Researcher: The target is a restriction endonuclease from Actinomycetes: MSRTTVLYDPDGHIEAELPLDRTTHQCLIKAVLAWKGDPGLQAADYHQIALQLTGAARSVATDVRRAAGRLPERRAARALAEYVLDDADQRLAAPLEGTAGCAQERARIVRSLYERLDRLTELAPAPAS

The starting binder is an antibody Fv: VH: EVQLVQSGAEVKKPGSSVKVSCKASGGTFSSYDLSWVRQAPGQGLEWMGVIYPGPDDTNYAQKFQGRVTITADESTSTAYMELSSLRSEDTAVYYCARSPIMNVGVHSWGQGTLVTVSS VL: NFMLTQPHSVSESPGKTVTISCTRSSGSIDDLIIQWYQQRPGSAPTTVIYEWDRRPSGVPDRFSGSIDSSSNSASLTISGLKTEDEADYYCQSRGSRDDPDVFGGGTKLTVL

Co-folded model of the target and the binder:
């Protein structure tokens, strides 16, 4: 029996305050993106999944902003991160729909934000002490 | 996994217009910028402009400003490039290219559309 | 507003290494996202390097990219050169959303 309870967090405000749970996010992304054709869920189920992925996207975006802030201003990597964040914000502002397509699009946003975070971490590692 | 399929070759007379289509399959159409690039015979790649589907904002190279119109139809996942007042030097292969924001750097290119302008 | 300058042609023997430069005429190379494309005759371009030094899936690791701030240039390096690497190579930059993309003039690679 799954113990994953989906919190109602439509704007990702609660999840953005928590440390990243990358394992949980990646499991959800993998499951949602594995759907082929219609998985047969109800619109309310798709809507709830999209809500959880929206919260995940907001949480990862916060860490992307933080990592980008460690780069020098005007460096292309920082500018790219800011552009990617603006695009994600615009796409997440669209109304949530109870469709598999909406959930999958949100999963792709979360996956892309993780890829961006990993690249920024590679380019701007924490200082050695 | 996203494919870009362009319309077929065209032969045009000087002074006319051409409209080339680029249909995207796979992925969400509005998640990507879509650019048009041309290549005259024996020449390099020349950027013509870009559209950001959704708001449908466009940005055109100054050389083509006033002659080029780039549009998109989200319902059919198809972008269009129309070039007017054609001249012989507009003879080229015209490419559409996806400019992915979230997966920066992995471009998908259409197969190209040869437009020949001859009298 | 700026140009990306590439050598017109380069040549080298199989098994050797070539480097193709892409020099920014004004402003800093560090402000650009640099990508590299391979174009074989009669074919559409394909991406061999993105985000300065990353390879798409399926591109051999003998292709590498780099940035050199002191020479204000990007470079594509192909080691272990093979005859199938003979093609035209283009660098490209993408600036801000309101700026045009810029292509280098292209470099013909000949494998002797």
């Amino acid at each position: 029996m799954s113990r994953t309870t989906v919190l109602y967090d439509p704007d990702g405000h609660i999840e953005a305050e928590l440390p990243l749970d990358r394992t949980t996010h990646q499991c959800l992304i993998k499951a949602v993106l594995a759907w082929k054709g219609d998985p047969g869920l109800q619109a309310a189920d798709y809507h709830q999944i999209a809500l959880q992925l929206t919260g995940a996207a907001r949480s990862v975006a916060t860490d992307v902003r933080r990592a980008a802030g460690r780069l020098p201003e005007r460096r292309a990597a920082r500018a790219l991160a800011e552009y990617v964040l603006d695009d994600a914000d615009q796409r997440l502002a669209a109304p949530l729909e109870g469709t598999a397509g909406c959930a999958q699009e949100r999963a792709r946003i979360v996956r892309s934000l993780y890829e961006r975070l990993d690249r920024l971490t590679e380019l701007a590692p924490a200082p050695a002490s | 996994e996203v494919q870009l399929v362009q319309s077929g070759a065209e032969v045009k007379k000087p002074g006319s217009s051409v409209k080339v289509s680029c249909k995207a399959s796979g992925g969400t159409f509005s998640s990507y910028d879509l650019s048009w690039v041309r290549q005259a015979p024996g020449q390099g790649l020349e950027w013509m402009g870009v559209i950001y589907p959704g708001p449908d904002d466009t940005n055109y190279a100054q050389k083509f400003q006033g002659r080029v119109t780039i549009t998109a139809d989200e319902s059919t996942s198809t972008a269009y490039m129309e070039l007017s007042s054609l001249r012989s030097e507009d003879t080229a292969v015209y490419y559409c290219a996806r400019s992915p924001i979230m997966n920066v750097g992995v471009h998908s290119w259409g197969q190209g559309t040869l437009v020949t302008v001859s009298s | 507003n700026f140009m990306l300058t590439q050598p017109h042609s380069v040549s080298e023997s199989p098994g050797k290494t070539v480097t193709i430069s892409c020099t920014r005429s004004s402003g800093s190379i560090d402000d650009l996202i640099i990508q590299w494309y391979q174009q074989r005759p009669g074919s559409a371009p394909t991406t061999v390097i993105y985000e300065w030094d990353r390879r798409p899936s399926g591109v051999p690791d003998r292709f590498s990219g780099s940035i050199d701030s002191s020479s204000n240039s990007a470079s594509l390096t192909i080691s272990g050169l093979k005859t199938e690497d003979e093609a035209d190579y283009y660098c490209q930059s993408r600036g801000s959303r309101d700026d045009p993309d810029v292509f280098g003039g292209g470099t013909k690679l000949t494998v002797l």

Where do they meet?

Modeller: Every structure and binding outcome here is predicted rather than measured. Binder residues carry H: or L: for the heavy or light chain, numbered sequentially along each; target residues have no prefix.

The site is mostly helical. Ala76, Ala77, Leu80 and Tyr83 offer a largely nonpolar surface to L:Trp52, L:Ile33 and H:Ile101. Arg116 and Arg119 face acidic residues in CDR-L2, while Glu105 hydrogen-bonds to H:Thr28 and H:Ser31 in CDR-H1.

Researcher: Does H:Y52M + H:I101L + L:W52Q + L:R97W bring stronger binding than the starting design?

Modeller: No, predicted binding weakens greatly. Originally, L:Trp52 lies against Ala76, Ala77 and Arg119, and H:Ile101 against Tyr83, which H:Tyr52 and L:Arg97 only graze. The variant has no reliable pose. Trading a broad indole for polar glutamine may cost packing, but the four substitutions cannot be separated.

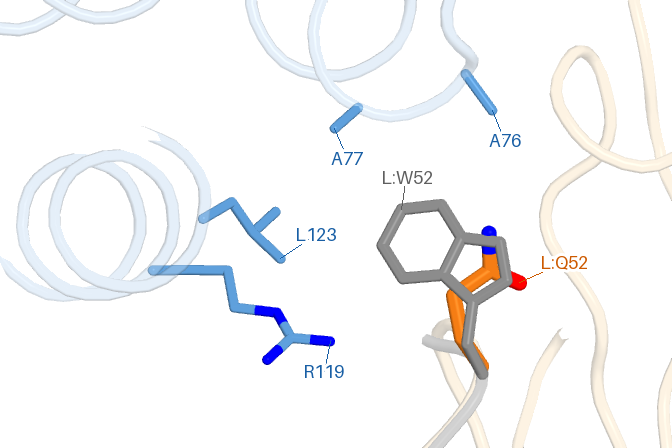
L:W52Q laid onto the earlier pose, with the old side chain gray, the new one orange, and target Ala76, Ala77, Arg119 and Leu123 blue. These views use one predicted model apiece and draw its polar contacts as dashes; the text follows the consensus of the predictions, so the two can differ.

Researcher: Is L:E51Y likely to make the binder stickier?

Modeller: No, it is predicted to be far less sticky. L:Glu51 in CDR-L2 forms salt bridges with Arg116 and Arg119, makes a backbone hydrogen bond to Arg119 and touches Leu80. Neutral tyrosine cannot replace that charge pairing, which may be why no clear binding mode emerges.

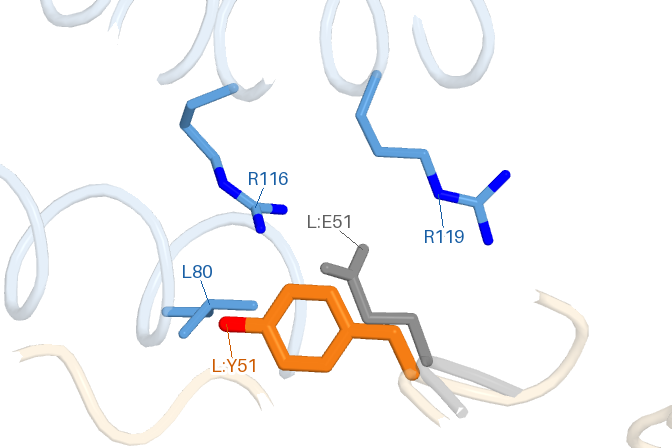
L:E51Y laid onto the earlier pose, with target Leu80, Arg116 and Arg119.

Researcher: Should H:V104A + L:R54Y + L:R94S + L:R97D be considered a downgrade from the incumbent?

Modeller: Yes, a large predicted downgrade, with no dependable placement. In the incumbent, L:Arg54 rests against Arg119, the CDR-L3 residues L:Arg94 and L:Arg97 brush Tyr83, and H:Val104 has no lasting contact. Removing three arginines and adding an aspartate changes the charge considerably, though this variant cannot show which change matters.

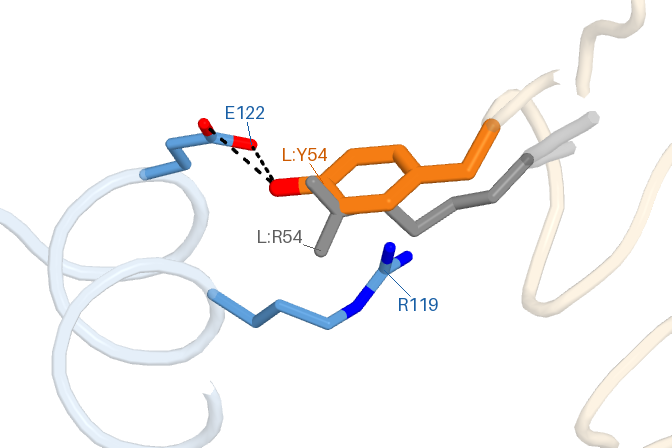
L:R54Y with target Arg119 and Glu122.

Researcher: Would you expect L:D53F to destabilise the complex?

Modeller: Yes, the modelled complex is strongly destabilised. L:Asp53 in CDR-L2 forms a salt bridge with Arg119; with phenylalanine, the pose becomes uncertain. A bulky, uncharged ring is presumably a poor substitute for a carboxylate beside this arginine.

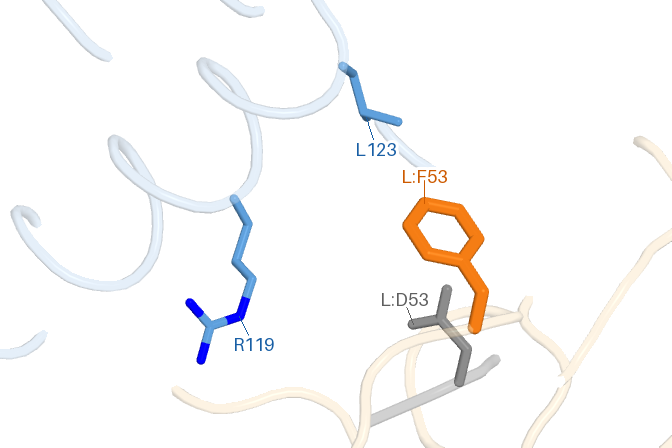
L:D53F with target Arg119 and Leu123.

Researcher: What would H:M102T + L:W52V + L:R54Y + L:R97Y do to binding strength, if anything?

Modeller: It is expected to weaken it. L:Trp52 and L:Arg54 originally pack against Arg119, with the tryptophan also covering Ala76 and Ala77. H:Met102 only skims Asp87 and Arg91, as L:Arg97 does Tyr83. Valine may be too small to replace the indole, but the variant cannot be placed reliably and the cause stays open.

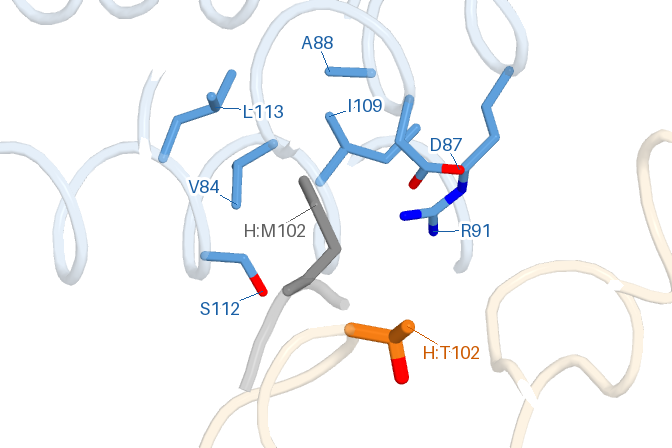
H:M102T laid onto the earlier pose, with target residues including Val84, Asp87 and Arg91.

Researcher: Does H:S31M + L:I33F + L:E51S + L:D53I bind more strongly than the incumbent?

Modeller: No, computed binding is much weaker, and no convincing pose remains. The substitutions remove the CDR-L2 carboxylates facing Arg116 and Arg119, replace the serine bonded to Glu105, and enlarge the side chain on Leu80. Lost charge pairing would fit the single substitutions at L:Glu51 and L:Asp53, although the other changes may contribute.

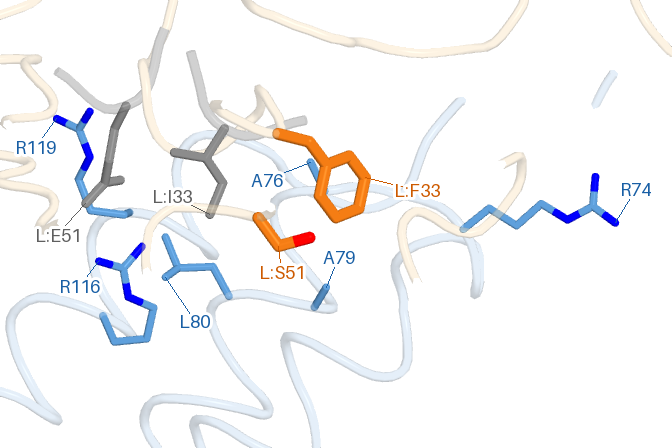
L:I33F + L:E51S with target residues including Ala76, Leu80, Arg116 and Arg119.

Researcher: Is L:R54Y alone likely to make the binder stickier?

Modeller: No, far less sticky in the prediction. L:Arg54 sits close to the like-charged Arg119, so removing its charge might look helpful. Yet it also packs against that residue, and tyrosine leaves the pose unresolved. Arginine's reach or charge may be worth more than the repulsion costs; the contacts do not fully explain the loss.

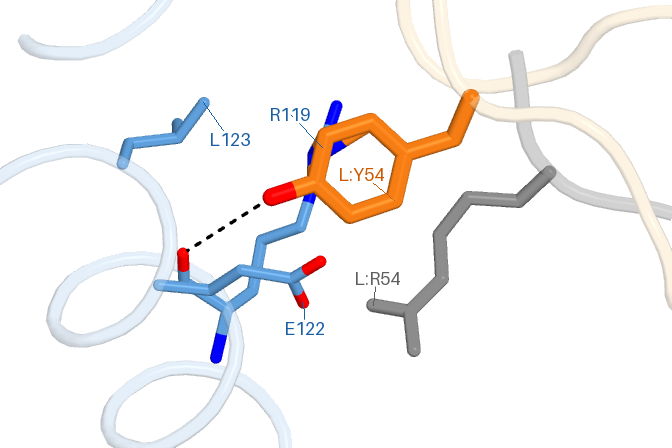
L:R54Y with target Arg119, Glu122 and Leu123.

Researcher: Is H:I101V a downgrade from the incumbent?

Modeller: No, it is predicted to be essentially a lateral move. This CDR-H3 isoleucine packs against Tyr83, whereas valine, one carbon smaller, only grazes Leu80 and Tyr83. That packing apparently contributes little. The starting design remains the incumbent.

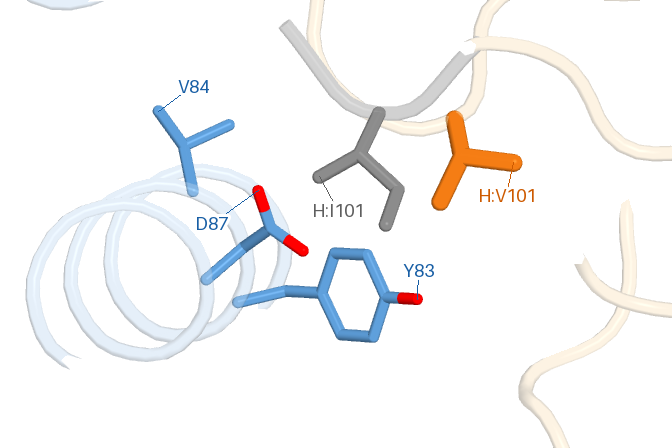
H:I101V with target Tyr83, Val84 and Asp87.

Researcher: Would you expect L:S96I to destabilise the complex?

Modeller: No, the modelled complex is greatly stabilised. L:Ser96 in CDR-L3 has no consistent contact, while isoleucine nestles against Ala79, Leu80 and Tyr83, probably burying nonpolar surface that serine cannot cover. L:Arg97 also gains a salt bridge with Asp86, although H:Ile101 loses its packing against Tyr83 and L:Glu51 against Leu80. This variant becomes the incumbent.

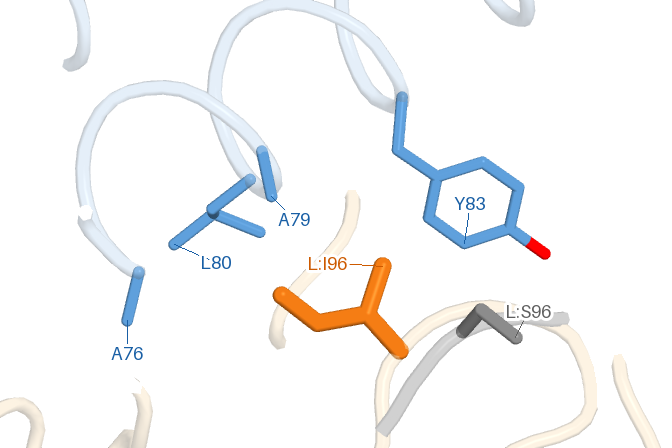
L:S96I with target Ala76, Ala79, Leu80 and Tyr83.

Researcher: What would you expect H:I101Y + L:D31Y + L:E51Y + L:R54F to do to binding?

Modeller: Weaken it severely, by the prediction. In the incumbent, L:Glu51 pairs with Arg116, L:Arg54 pairs with Glu122, H:Ile101 touches Leu80, and L:Asp31 brushes Arg75 and Ala76. With aromatics at all these positions, there is no trustworthy pose. Losing the salt bridges is a plausible cause, though not isolated here.

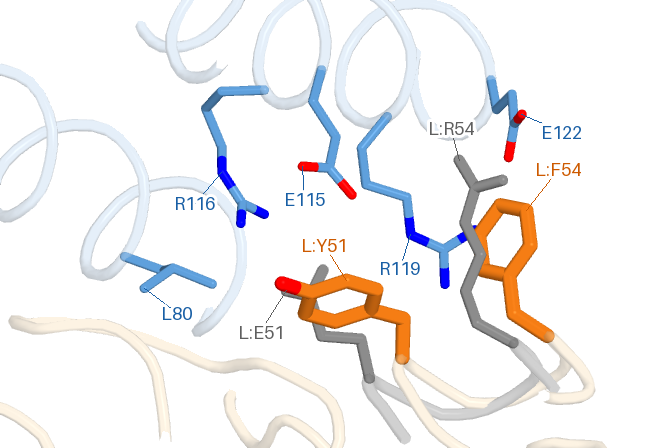
L:E51Y + L:R54F laid onto the earlier pose, with target Leu80, Glu115, Arg116, Arg119 and Glu122.

Researcher: Does L:I33Y bring stronger binding than the incumbent's?

Modeller: No, predicted binding falls sharply. This CDR-L1 isoleucine rests on Leu80; tyrosine keeps that contact and also reaches Ala76 and Ala77. Elsewhere, H:Ile101 regains Tyr83 while H:Val104 loses Glu115. These contacts do not explain so large a drop, though the bigger, more polar ring may fit poorly.

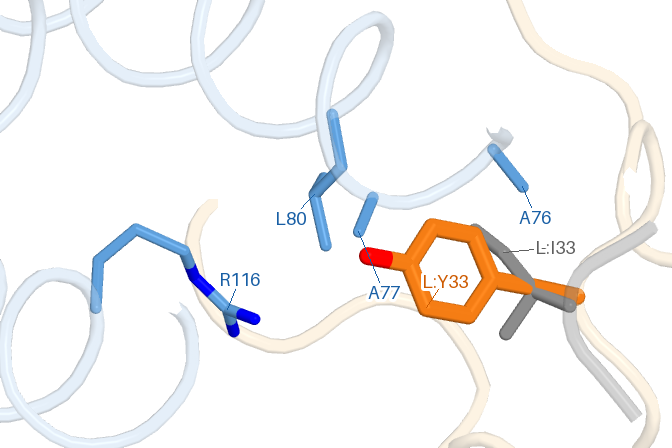
L:I33Y with target Ala76, Ala77, Leu80 and Arg116.

Researcher: Is L:D30E likely to make the binder stickier?

Modeller: No, predicted binding is about unchanged. Either CDR-L1 residue makes a backbone-to-backbone hydrogen bond with Ala76, and the longer glutamate adds a salt bridge with Arg75. Competition from water may leave that pairing with little net value. The incumbent stays.

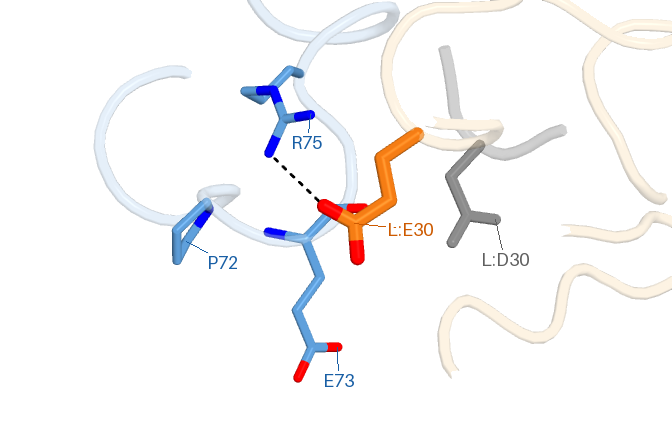
L:D30E with target Pro72, Glu73 and Arg75.

Researcher: Should H:M102L + H:V104P + L:D30G + L:I96S count as a downgrade?

Modeller: Yes, a predicted downgrade, and the pose shifts. Restoring L:Ser96 gives up packing against Ala79, Leu80 and Tyr83; H:Pro104 loses Glu115, L:Gly30 loses the Ala76 hydrogen bond, and L:Arg97 parts from Asp86. H:Leu102 meets Val84, Asp87 and Ala88, where methionine meets Tyr83 and Asp87. New packing by H:Tyr52 and H:Ile101 on Tyr83, and L:Glu51 on Leu80, apparently cannot compensate. The reversion probably contributes, but proline and glycine could also alter their loops.

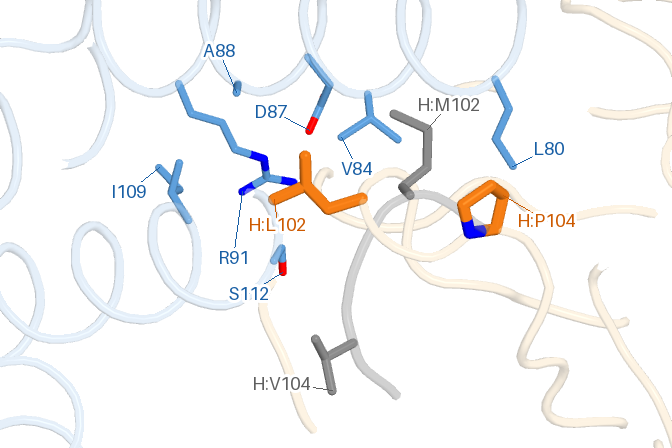
H:M102L + H:V104P with target residues including Val84, Asp87, Ala88 and Ser112.

Researcher: Would you expect H:S31N + H:I101V + H:M102L + L:D30E to destabilise the complex?

Modeller: No, it is predicted to be stabilised. H:Ser31 has no persistent contact in the incumbent, whereas asparagine hydrogen-bonds to Glu105 and lies against Arg91. H:Leu102 keeps methionine's contacts with Tyr83 and Asp87 and adds Val84. H:Val101 sits more loosely on Leu80, and L:Glu30 keeps the backbone bond to Ala76. Those last two substitutions are roughly neutral alone, suggesting that asparagine's reach or leucine's branched shape helps, though neither is isolated. All four carry forward into the new incumbent.

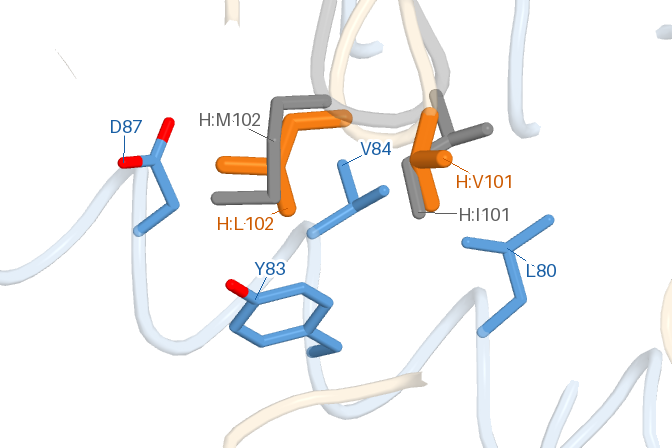
H:M102L + H:I101V with target Leu80, Tyr83, Val84 and Asp87.

Researcher: What would H:N103D do to binding strength, if anything?

Modeller: It is expected to strengthen it. H:Asn103 in CDR-H3 hydrogen-bonds to Ser112; aspartate instead forms a salt bridge with Arg111. H:Val104 also settles against Arg111, and H:Val101 against Leu80. Adding a complementary charge with almost no change in size probably helps seat the loop. This variant becomes the incumbent.

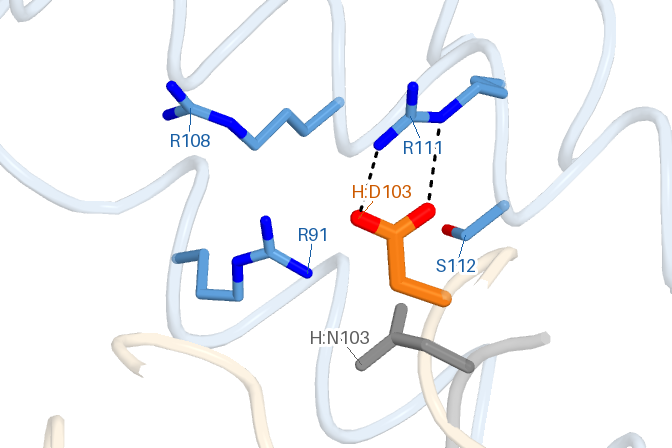
H:N103D with target Arg91, Arg108, Arg111 and Ser112.

Researcher: Which design is best overall?

Modeller: The one carrying H:S31N + H:I101V + H:M102L + H:N103D + L:D30E + L:S96I, which has a confidently modelled interface and far better predicted binding than the start: VH: EVQLVQSGAEVKKPGSSVKVSCKASGGTFSNYDLSWVRQAPGQGLEWMGVIYPGPDDTNYAQKFQGRVTITADESTSTAYMELSSLRSEDTAVYYCARSPVLDVGVHSWGQGTLVTVSS VL: NFMLTQPHSVSESPGKTVTISCTRSSGSIEDLIIQWYQQRPGSAPTTVIYEWDRRPSGVPDRFSGSIDSSSNSASLTISGLKTEDEADYYCQSRGIRDDPDVFGGGTKLTVL

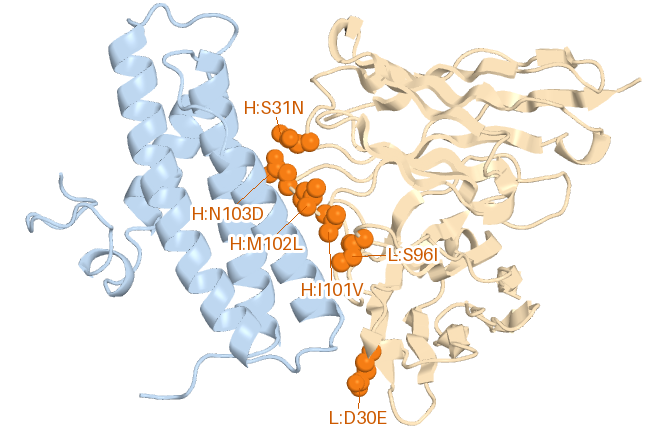
The whole final complex, with the target pale blue, the binder pale orange, and side chains that differ from the start as orange spheres.

Researcher: What does this target want from a binder?

Modeller: The predictions favor branched aliphatic side chains over the nonpolar patch: L:Ile96 against Ala79, Leu80 and Tyr83, and L:Ile33 against Leu80. H:Leu102 and L:Trp52 extend the coverage to Val84, Ala76 and Ala77, though neither is tested alone.

Around that patch, they favor matched charges: L:Glu51 for Arg116, L:Asp53 for Arg119 and H:Asp103 for Arg111. L:Arg54 pairs with Glu115 and Glu122 in the final design, which may explain its value despite nearby Arg119. L:Arg97 at Asp86 and H:Asn31 at Glu105 have less direct support. There is latitude for isoleucine or valine at H:101, and for either acid at L:30.

They disfavor aromatics in place of the charged CDR-L2 residues, tyrosine at L:33, and a return to serine at L:96. An added contact alone does not guarantee better predicted binding.